Interviewer: The target is the core-binding (CB) domain-containing protein from Streptomyces niveus.

Target sequence: MGLEVGTPFLISPLFEYDVVLNGFFQSPGMRMRAVNTQFGYARDLAAFLTFLWASRRRKGWRDAVEEDHLAYLVWRRRDDDGPRIAGATWNREVAGVDAFYQWAVRSGHVPTGPIPKVAR

Starting minibinder: MKKEIIIEFELNGVKFEARILISEDGEVIKIIAIKSPSNLKFLRDNEKERKKHIDAFKRIFEEEIEKNKGKDVRVIDEKER

Backbone model:
């Protein structure tokens, strides 16, 4: 009896389960990834969504725009009050958030994501 | 200041690990990422089971937060990966 590999999921600070958002972790593309990779995406997405919650007037993921992404980049990389992460760390983290939004666009859940395709 | 705690718990024979960021007042202030050893598709597909499980998670997290008042908790720096 070996351990069964599961999928991560997110719930909000108000203990809400967003069925559409968590569908990302149930998608075939995500399901094919290693468990640690899946959890890394969940962690990276959770950090962005927390920023929207805490610093963008509790904005939901569907309402995020390019300005929110820019503010998040500035917070993560440059602000004295932020974590000031390395560029390599940022590139890895933003890739996870971008993967979520590319899925959301392909799946018809939003018309566009907040991350510019040319400014990655 | 702010604390991130890791809660390991079991519900209906399934083991979970959750990471919760709480304020100095003990309020949850971060999107909670939950790791499970199994694929729980019923959370997406079954509203009644979803509500039941979310309510149970809430109770467990509230109990763990209360138990950690005045105790050291595992702290994870946001800068470390």
């Amino acid at each position: 009896m070996g351990l069964e590999v599961g999928t991560p999921f997110l719930i909000s600070p108000l203990f809400e389960y967003d069925v559409v958002l968590n569908g990302f972790f149930q998608s075939p593309g995500m399901r094919m990834r290693a468990v640690n990779t899946q959890f890394g995406y969940a962690r990276d997405l959770a950090a962005f969504l927390t920023f929207l919650w805490a610093s963008r007037r509790r904005k939901g993921w569907r309402d995020a725009v390019e300005e929110d992404h820019l503010a998040y980049l500035v917070w993560r990389r440059r602000d004295d009050d932020g974590p000031r992460i390395a560029g390599a760390t940022w590139n890895r983290e933003v890739a996870g958030v971008d993967a979520f939004y590319q899925w959301a666009v392909r799946s018809g859940h939003v018309p566009t994501g907040p991350i510019p395709k040319v400014a990655r | 200041m702010k604390k991130e705690i890791i809660i390991e718990f079991e519900l209906n024979g399934v083991k979970f690990e959750a990471r919760i960021l709480i304020s100095e007042d003990g309020e949850v202030i971060k999107i909670i990422a939950i790791k499970s050893p199994s694929n729980l598709k019923f959370l997406r597909d079954n509203e009644k089971e979803r509500k039941k499980h979310i309510d149970a998670f809430k109770r467990i997290f509230e109990e763990e937060i209360e138990k950690n008042k005045g105790k050291d908790v595992r702290v994870i720096d946001e800068k470390e990966r």

Designer: Every structure and every effect on binding described here is a computational prediction, not an experimental measurement.

Interviewer: What does K58->F do in the binder?

Designer: It is disfavored by the calculation. K58, in the second helix, lies against target F15. Phenylalanine might seem a natural partner for that ring, but the variant has no reliable modelled pose, so the cause is unclear.

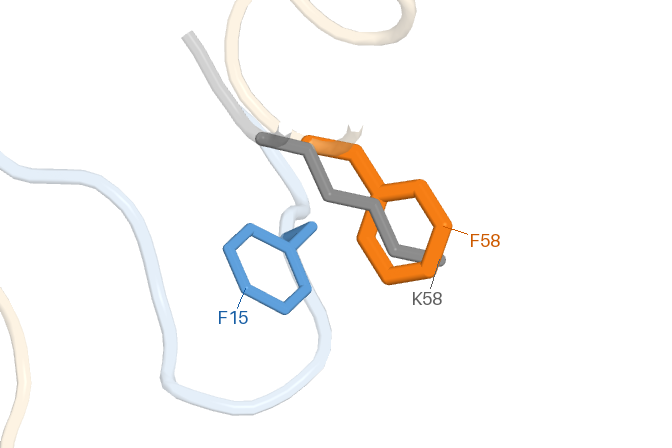
K58->F beside target F15, with the old side chain gray, the new one orange and target residues blue. In every panel, a dashed line is a polar contact in that particular model; the text goes by what most predictions agree on, which may be fewer bonds.

Interviewer: And S38->M?

Designer: It is predicted to be neutral. Serine and methionine both only graze the target loop from V5 to T7, so the longer side chain apparently finds nowhere to settle. Binder F16 also loses contact with target F9.

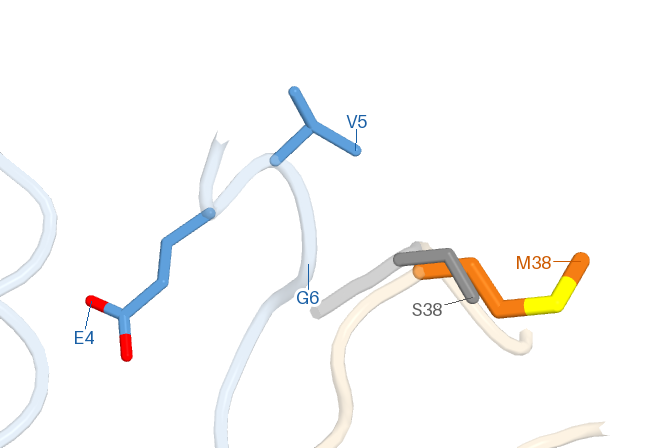
S38->M near target E4, V5 and G6.

Interviewer: What about L43->F, in the first helix?

Designer: Predicted binding is about the same. Both side chains rest against target F9 and Y17, suggesting that leucine already supplies enough hydrophobic surface. Elsewhere, binder F16 and A33 lose contact with target F9 and F39, respectively.

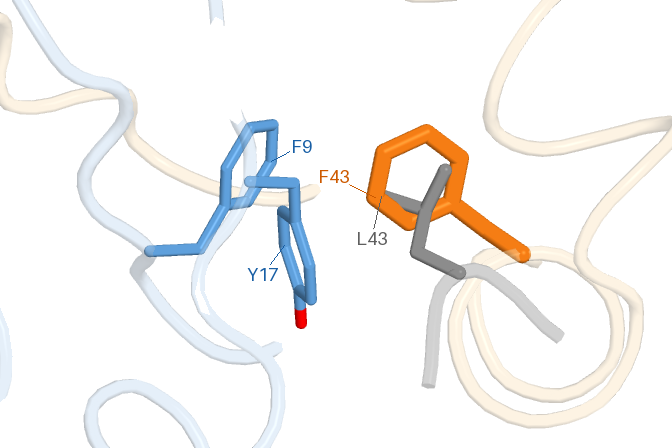
L43->F with target F9 and Y17.

Interviewer: How does F57->I fare?

Designer: It is computed to be neutral. The phenylalanine, in the second helix, packs against target F9, while the shorter isoleucine just brushes F9 and I11. That ring contact seems dispensable.

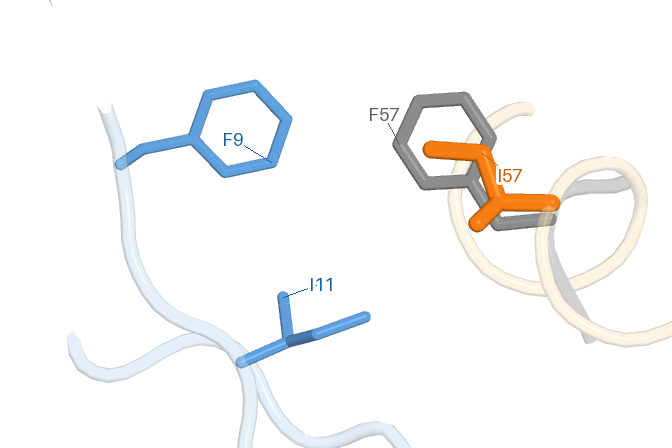
F57->I with target F9 and I11.

Interviewer: What happens with R44->Q?

Designer: It is predicted to strengthen binding. Arginine, in the first helix, only skims target Y17, V19 and Q26. Glutamine nestles against Y17, N22 and Q26, hydrogen-bonding to Y17 and the backbone of V19. Its shorter, neutral amide can both donate and accept hydrogen bonds, which probably suits this polar patch. The variant becomes the parent sequence.

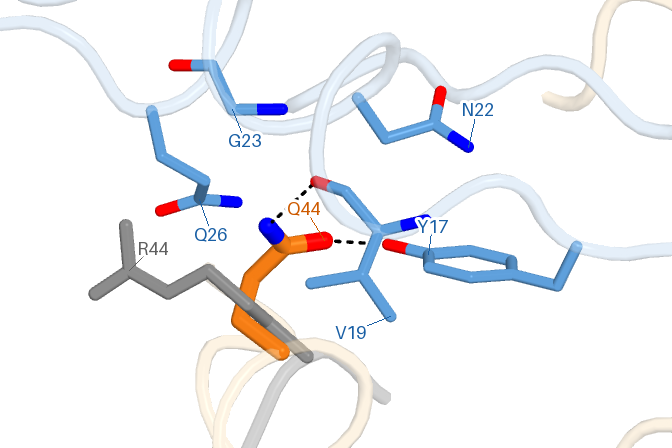
R44->Q among target Y17, V19, N22, G23 and Q26.

Interviewer: What comes of I31->M + I34->L?

Designer: Together they are predicted to be neutral. Both isoleucines make only light contact in this parent's model. M31 lies against target L10, S12, A46 and L49, with a backbone hydrogen bond to T50. L34 pairs with the backbone of target F9 and touches F9 and I11. The isoleucines make these same contacts in the starting model, so this may be little real gain.

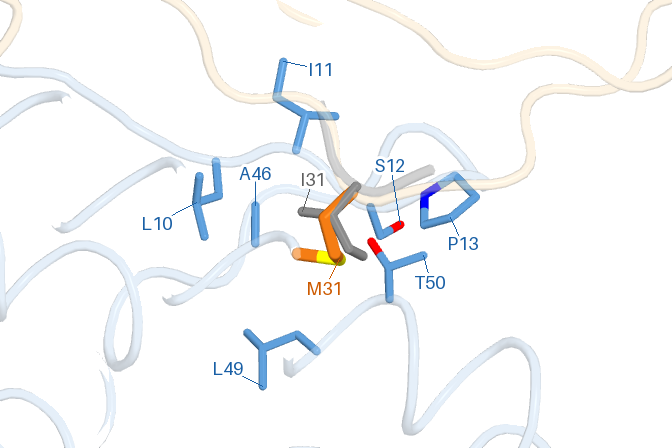
I31->M with target L10 through P13, A46, L49 and T50.

Interviewer: And E62->P?

Designer: It is predicted to be strongly deleterious. E62 hardly reaches target F15, and the variant cannot be placed with confidence. Proline lacks the backbone NH needed for helical hydrogen bonding, so it may distort the second helix, which carries binder residues facing F15.

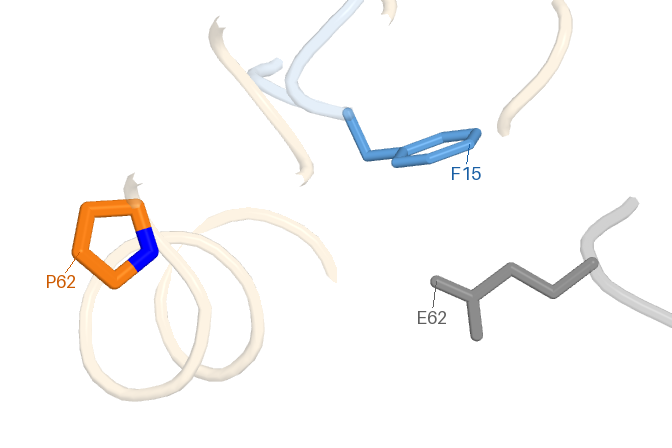
E62->P near target F15, with the variant overlaid on the earlier design's pose.

Interviewer: What does I29->V give?

Designer: Predicted binding is stronger, and this becomes the parent sequence. In this binder loop, isoleucine grazes target P13 and T50, and the smaller valine grazes T50 and W53. Such faint contacts do not explain the gain.

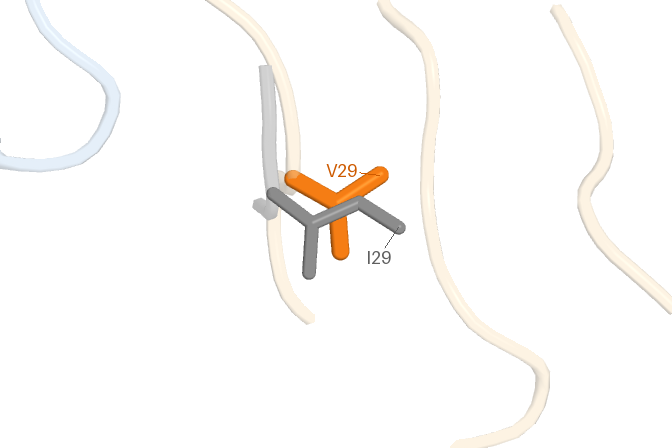
I29->V, with no target residue close enough to be drawn.

Interviewer: How about A33->S + K79->R?

Designer: The pair is strongly disfavored by the calculation. In the parent, A33 on the third strand lightly touches target F9 and L10, and loop residue K79 rests on target G82. The variant has no dependable pose. A hydroxyl may be unwelcome beside those hydrophobic residues, but either substitution could be responsible.

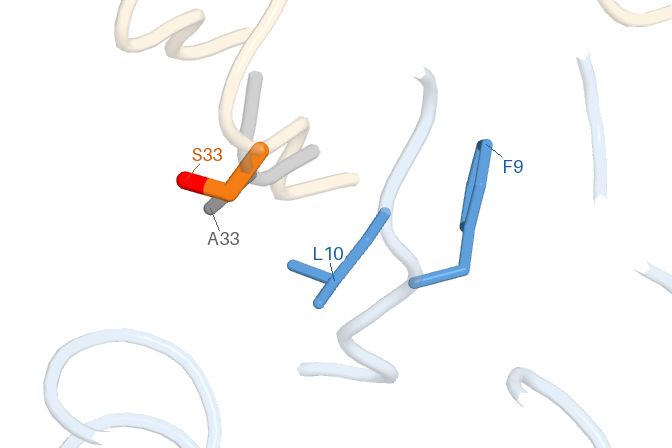
A33->S near target F9 and L10, with the variant overlaid on the earlier design's pose.

Interviewer: What about V28->I + P37->N?

Designer: Predicted binding is much stronger. Both sit in binder loops. Valine contacts target P13, while the longer isoleucine also reaches F15. N37, like the proline, only brushes the target's N-terminal stretch, but binder S36 gains a backbone hydrogen bond with target G6, and binder N39 a hydrogen bond to T7. Binder I31 trades target P13 for S12. Added hydrophobic contact and a backbone freed from proline could both help, though their shares are unknown. Both enter the parent sequence.

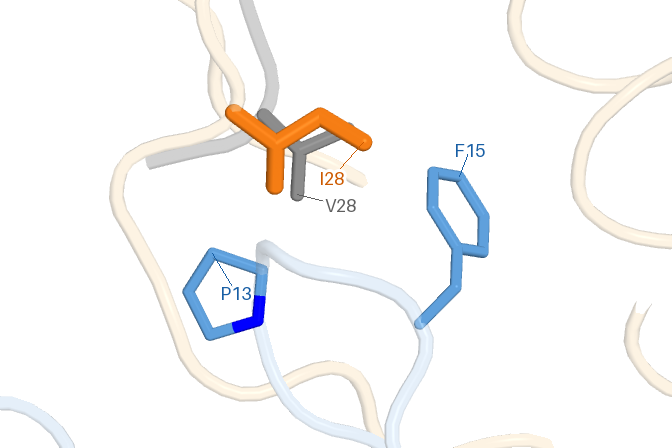
V28->I with target P13 and F15.

Interviewer: And K30->G + A33->V?

Designer: This pair is computed to be favorable and joins the parent sequence. Glycine gives up lysine's packing against target T50. Alanine, here touching target F39 and A42, becomes a valine touching L10 and F39. Binder I32 gains target F15, while binder F16 loses F9 and I31 loses packing with S12 and T50. Valine suits strands and hydrophobic neighbors, and glycine may relax the loop, but neither is tested alone.

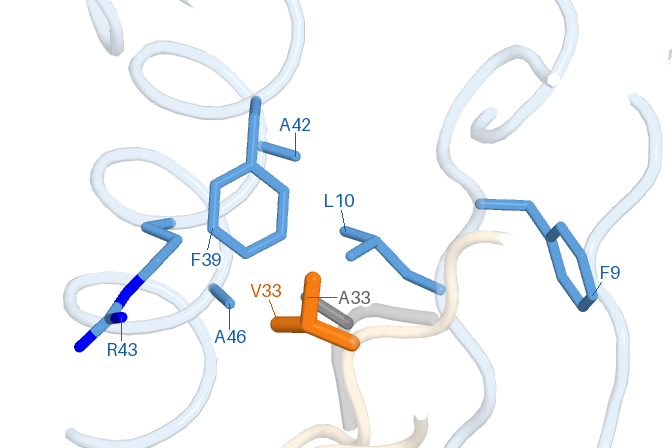
A33->V among target F9, L10, F39, A42, R43 and A46.

Interviewer: What follows from L40->I + F61->W?

Designer: Predicted binding is essentially unchanged. Either residue at loop position 40 contacts target F9. In the second helix, tryptophan keeps phenylalanine's contact with target F15 and adds I11. Binder I32 loses F15, while binder F16, I31 and V33 gain contacts. The extra bulk seems to redistribute packing without improving it.

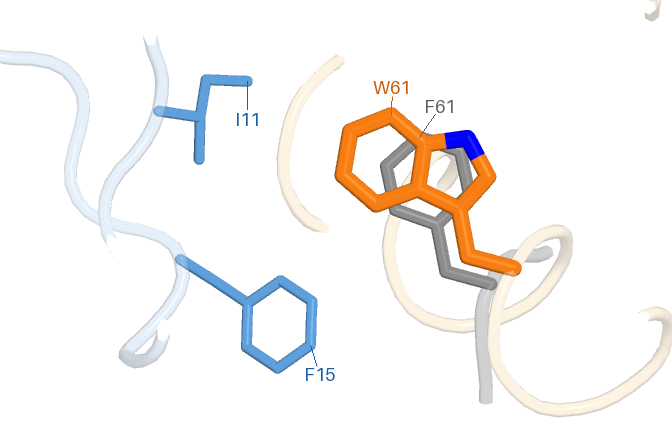
F61->W with target I11 and F15.

Interviewer: What about R19->Q + N39->Q?

Designer: The calculation is indifferent to them. On the second strand, arginine hardly touches target F39, whereas Q19 lies against it and hydrogen-bonds to target R43. Binder position 39 stays loosely engaged near target E4 and T7. The new bond may merely replace one with water.

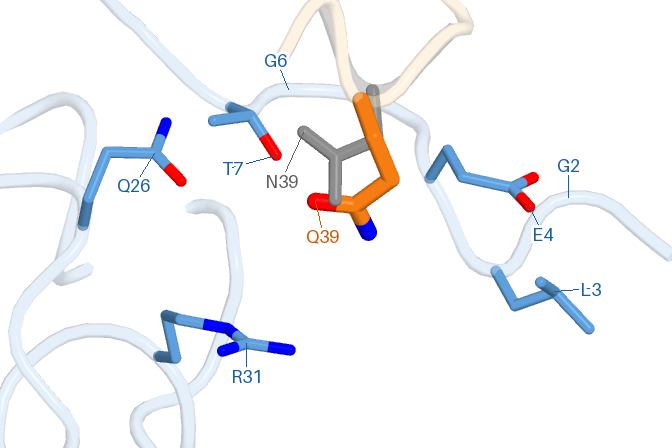
N39->Q near target E4, G6, T7, Q26 and R31.

Interviewer: How does G30->Y + S38->K turn out?

Designer: It is predicted to weaken binding greatly. Glycine just skims target P13 and T50, while tyrosine presses against I11, S12, P13, L49 and T50. K38, like serine, remains peripheral. Binder I28 loses target P13, I31 loses its backbone hydrogen bond to T50, and I32 loses packing with I11, although the second helix gains contacts. The ring plausibly displaces its neighbors, but lysine may contribute too.

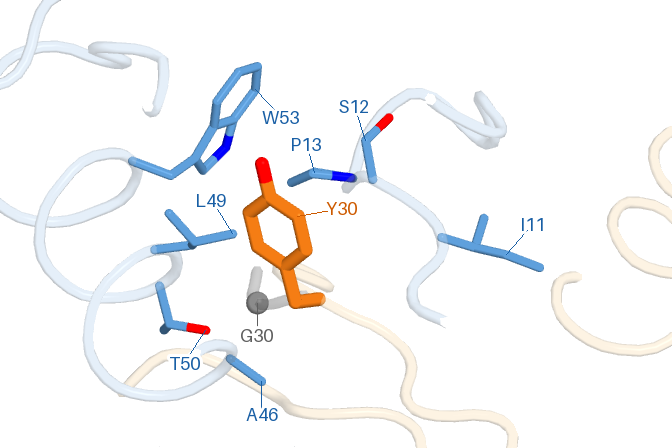
G30->Y among target I11, S12, P13, A46, L49, T50 and W53.

Interviewer: And R50->E?

Designer: It is predicted to be neutral. Both residues lean on target Y17 from the second helix, and binder I54 and F57 gain contact with target I11. Charge apparently matters little here, perhaps because the side chain's carbon stem makes the contact.

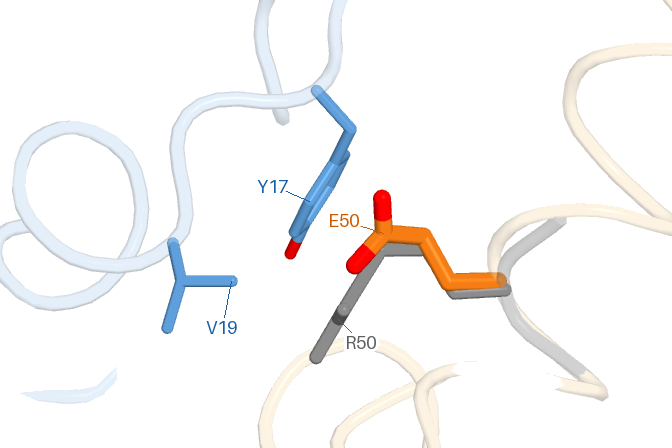
R50->E with target Y17 and V19.

Interviewer: What does R19->K + N39->H do?

Designer: Predicted binding stays about level. K19 lies against target F39, which arginine only grazes. Replacing the loosely engaged asparagine, H39 contacts target V5 and R31, hydrogen-bonds to T7 and makes a backbone hydrogen bond to Q26. The contacts do not explain the absence of a gain.

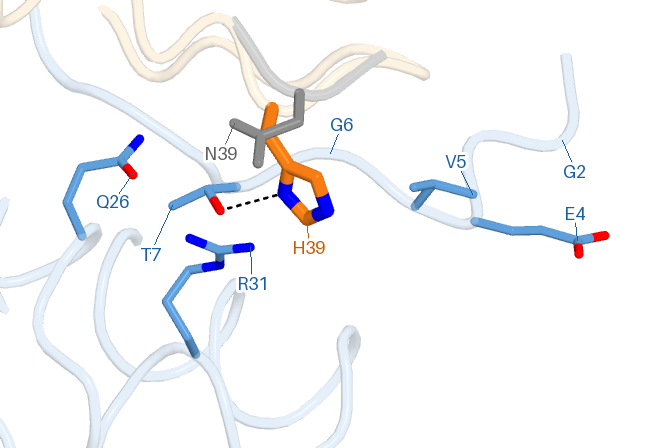
N39->H near target E4 through T7, Q26 and R31.

Interviewer: Which design comes out best overall?

Designer: The one carrying V28->I + I29->V + K30->G + A33->V + P37->N + R44->Q. Its predicted binding is much stronger than the starting design's, and its interface is confidently modelled.

Final sequence: MKKEIIIEFELNGVKFEARILISEDGEIVGIIVIKSNSNLKFLQDNEKERKKHIDAFKRIFEEEIEKNKGKDVRVIDEKER

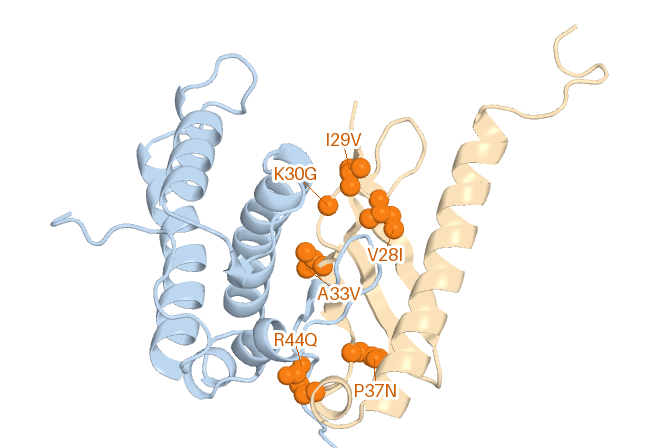
The final complex, with the target pale blue, the binder pale orange and side chains that differ from the start as orange spheres.

Interviewer: What does this target want from a binder?

Designer: The predictions favor a strand that pairs with the target's backbone, with binder I32, I34 and S36 bonding to target I11, F9 and G6. Branched hydrophobic side chains suit the surrounding surface: binder I28 on target P13 and F15, I31 on L10, A46 and L49, and V33 on L10 and F39.

They also favor nonpolar cover over the target's aromatic rings, with binder L40, L43 and F57 on F9, and I54, F61 and probably the stem of K58 on F15. At binder position 44, they prefer glutamine's amide, hydrogen-bonding to target Y17 and the V19 backbone.

In the binder, they argue against proline at 62 and phenylalanine at 58. Tyrosine at 30 and serine at 33 are suspect, though each appears only alongside another substitution. Larger rings at 43 and 61, or extra polar contacts from 19 and 39, bring no predicted advantage in the variants tried.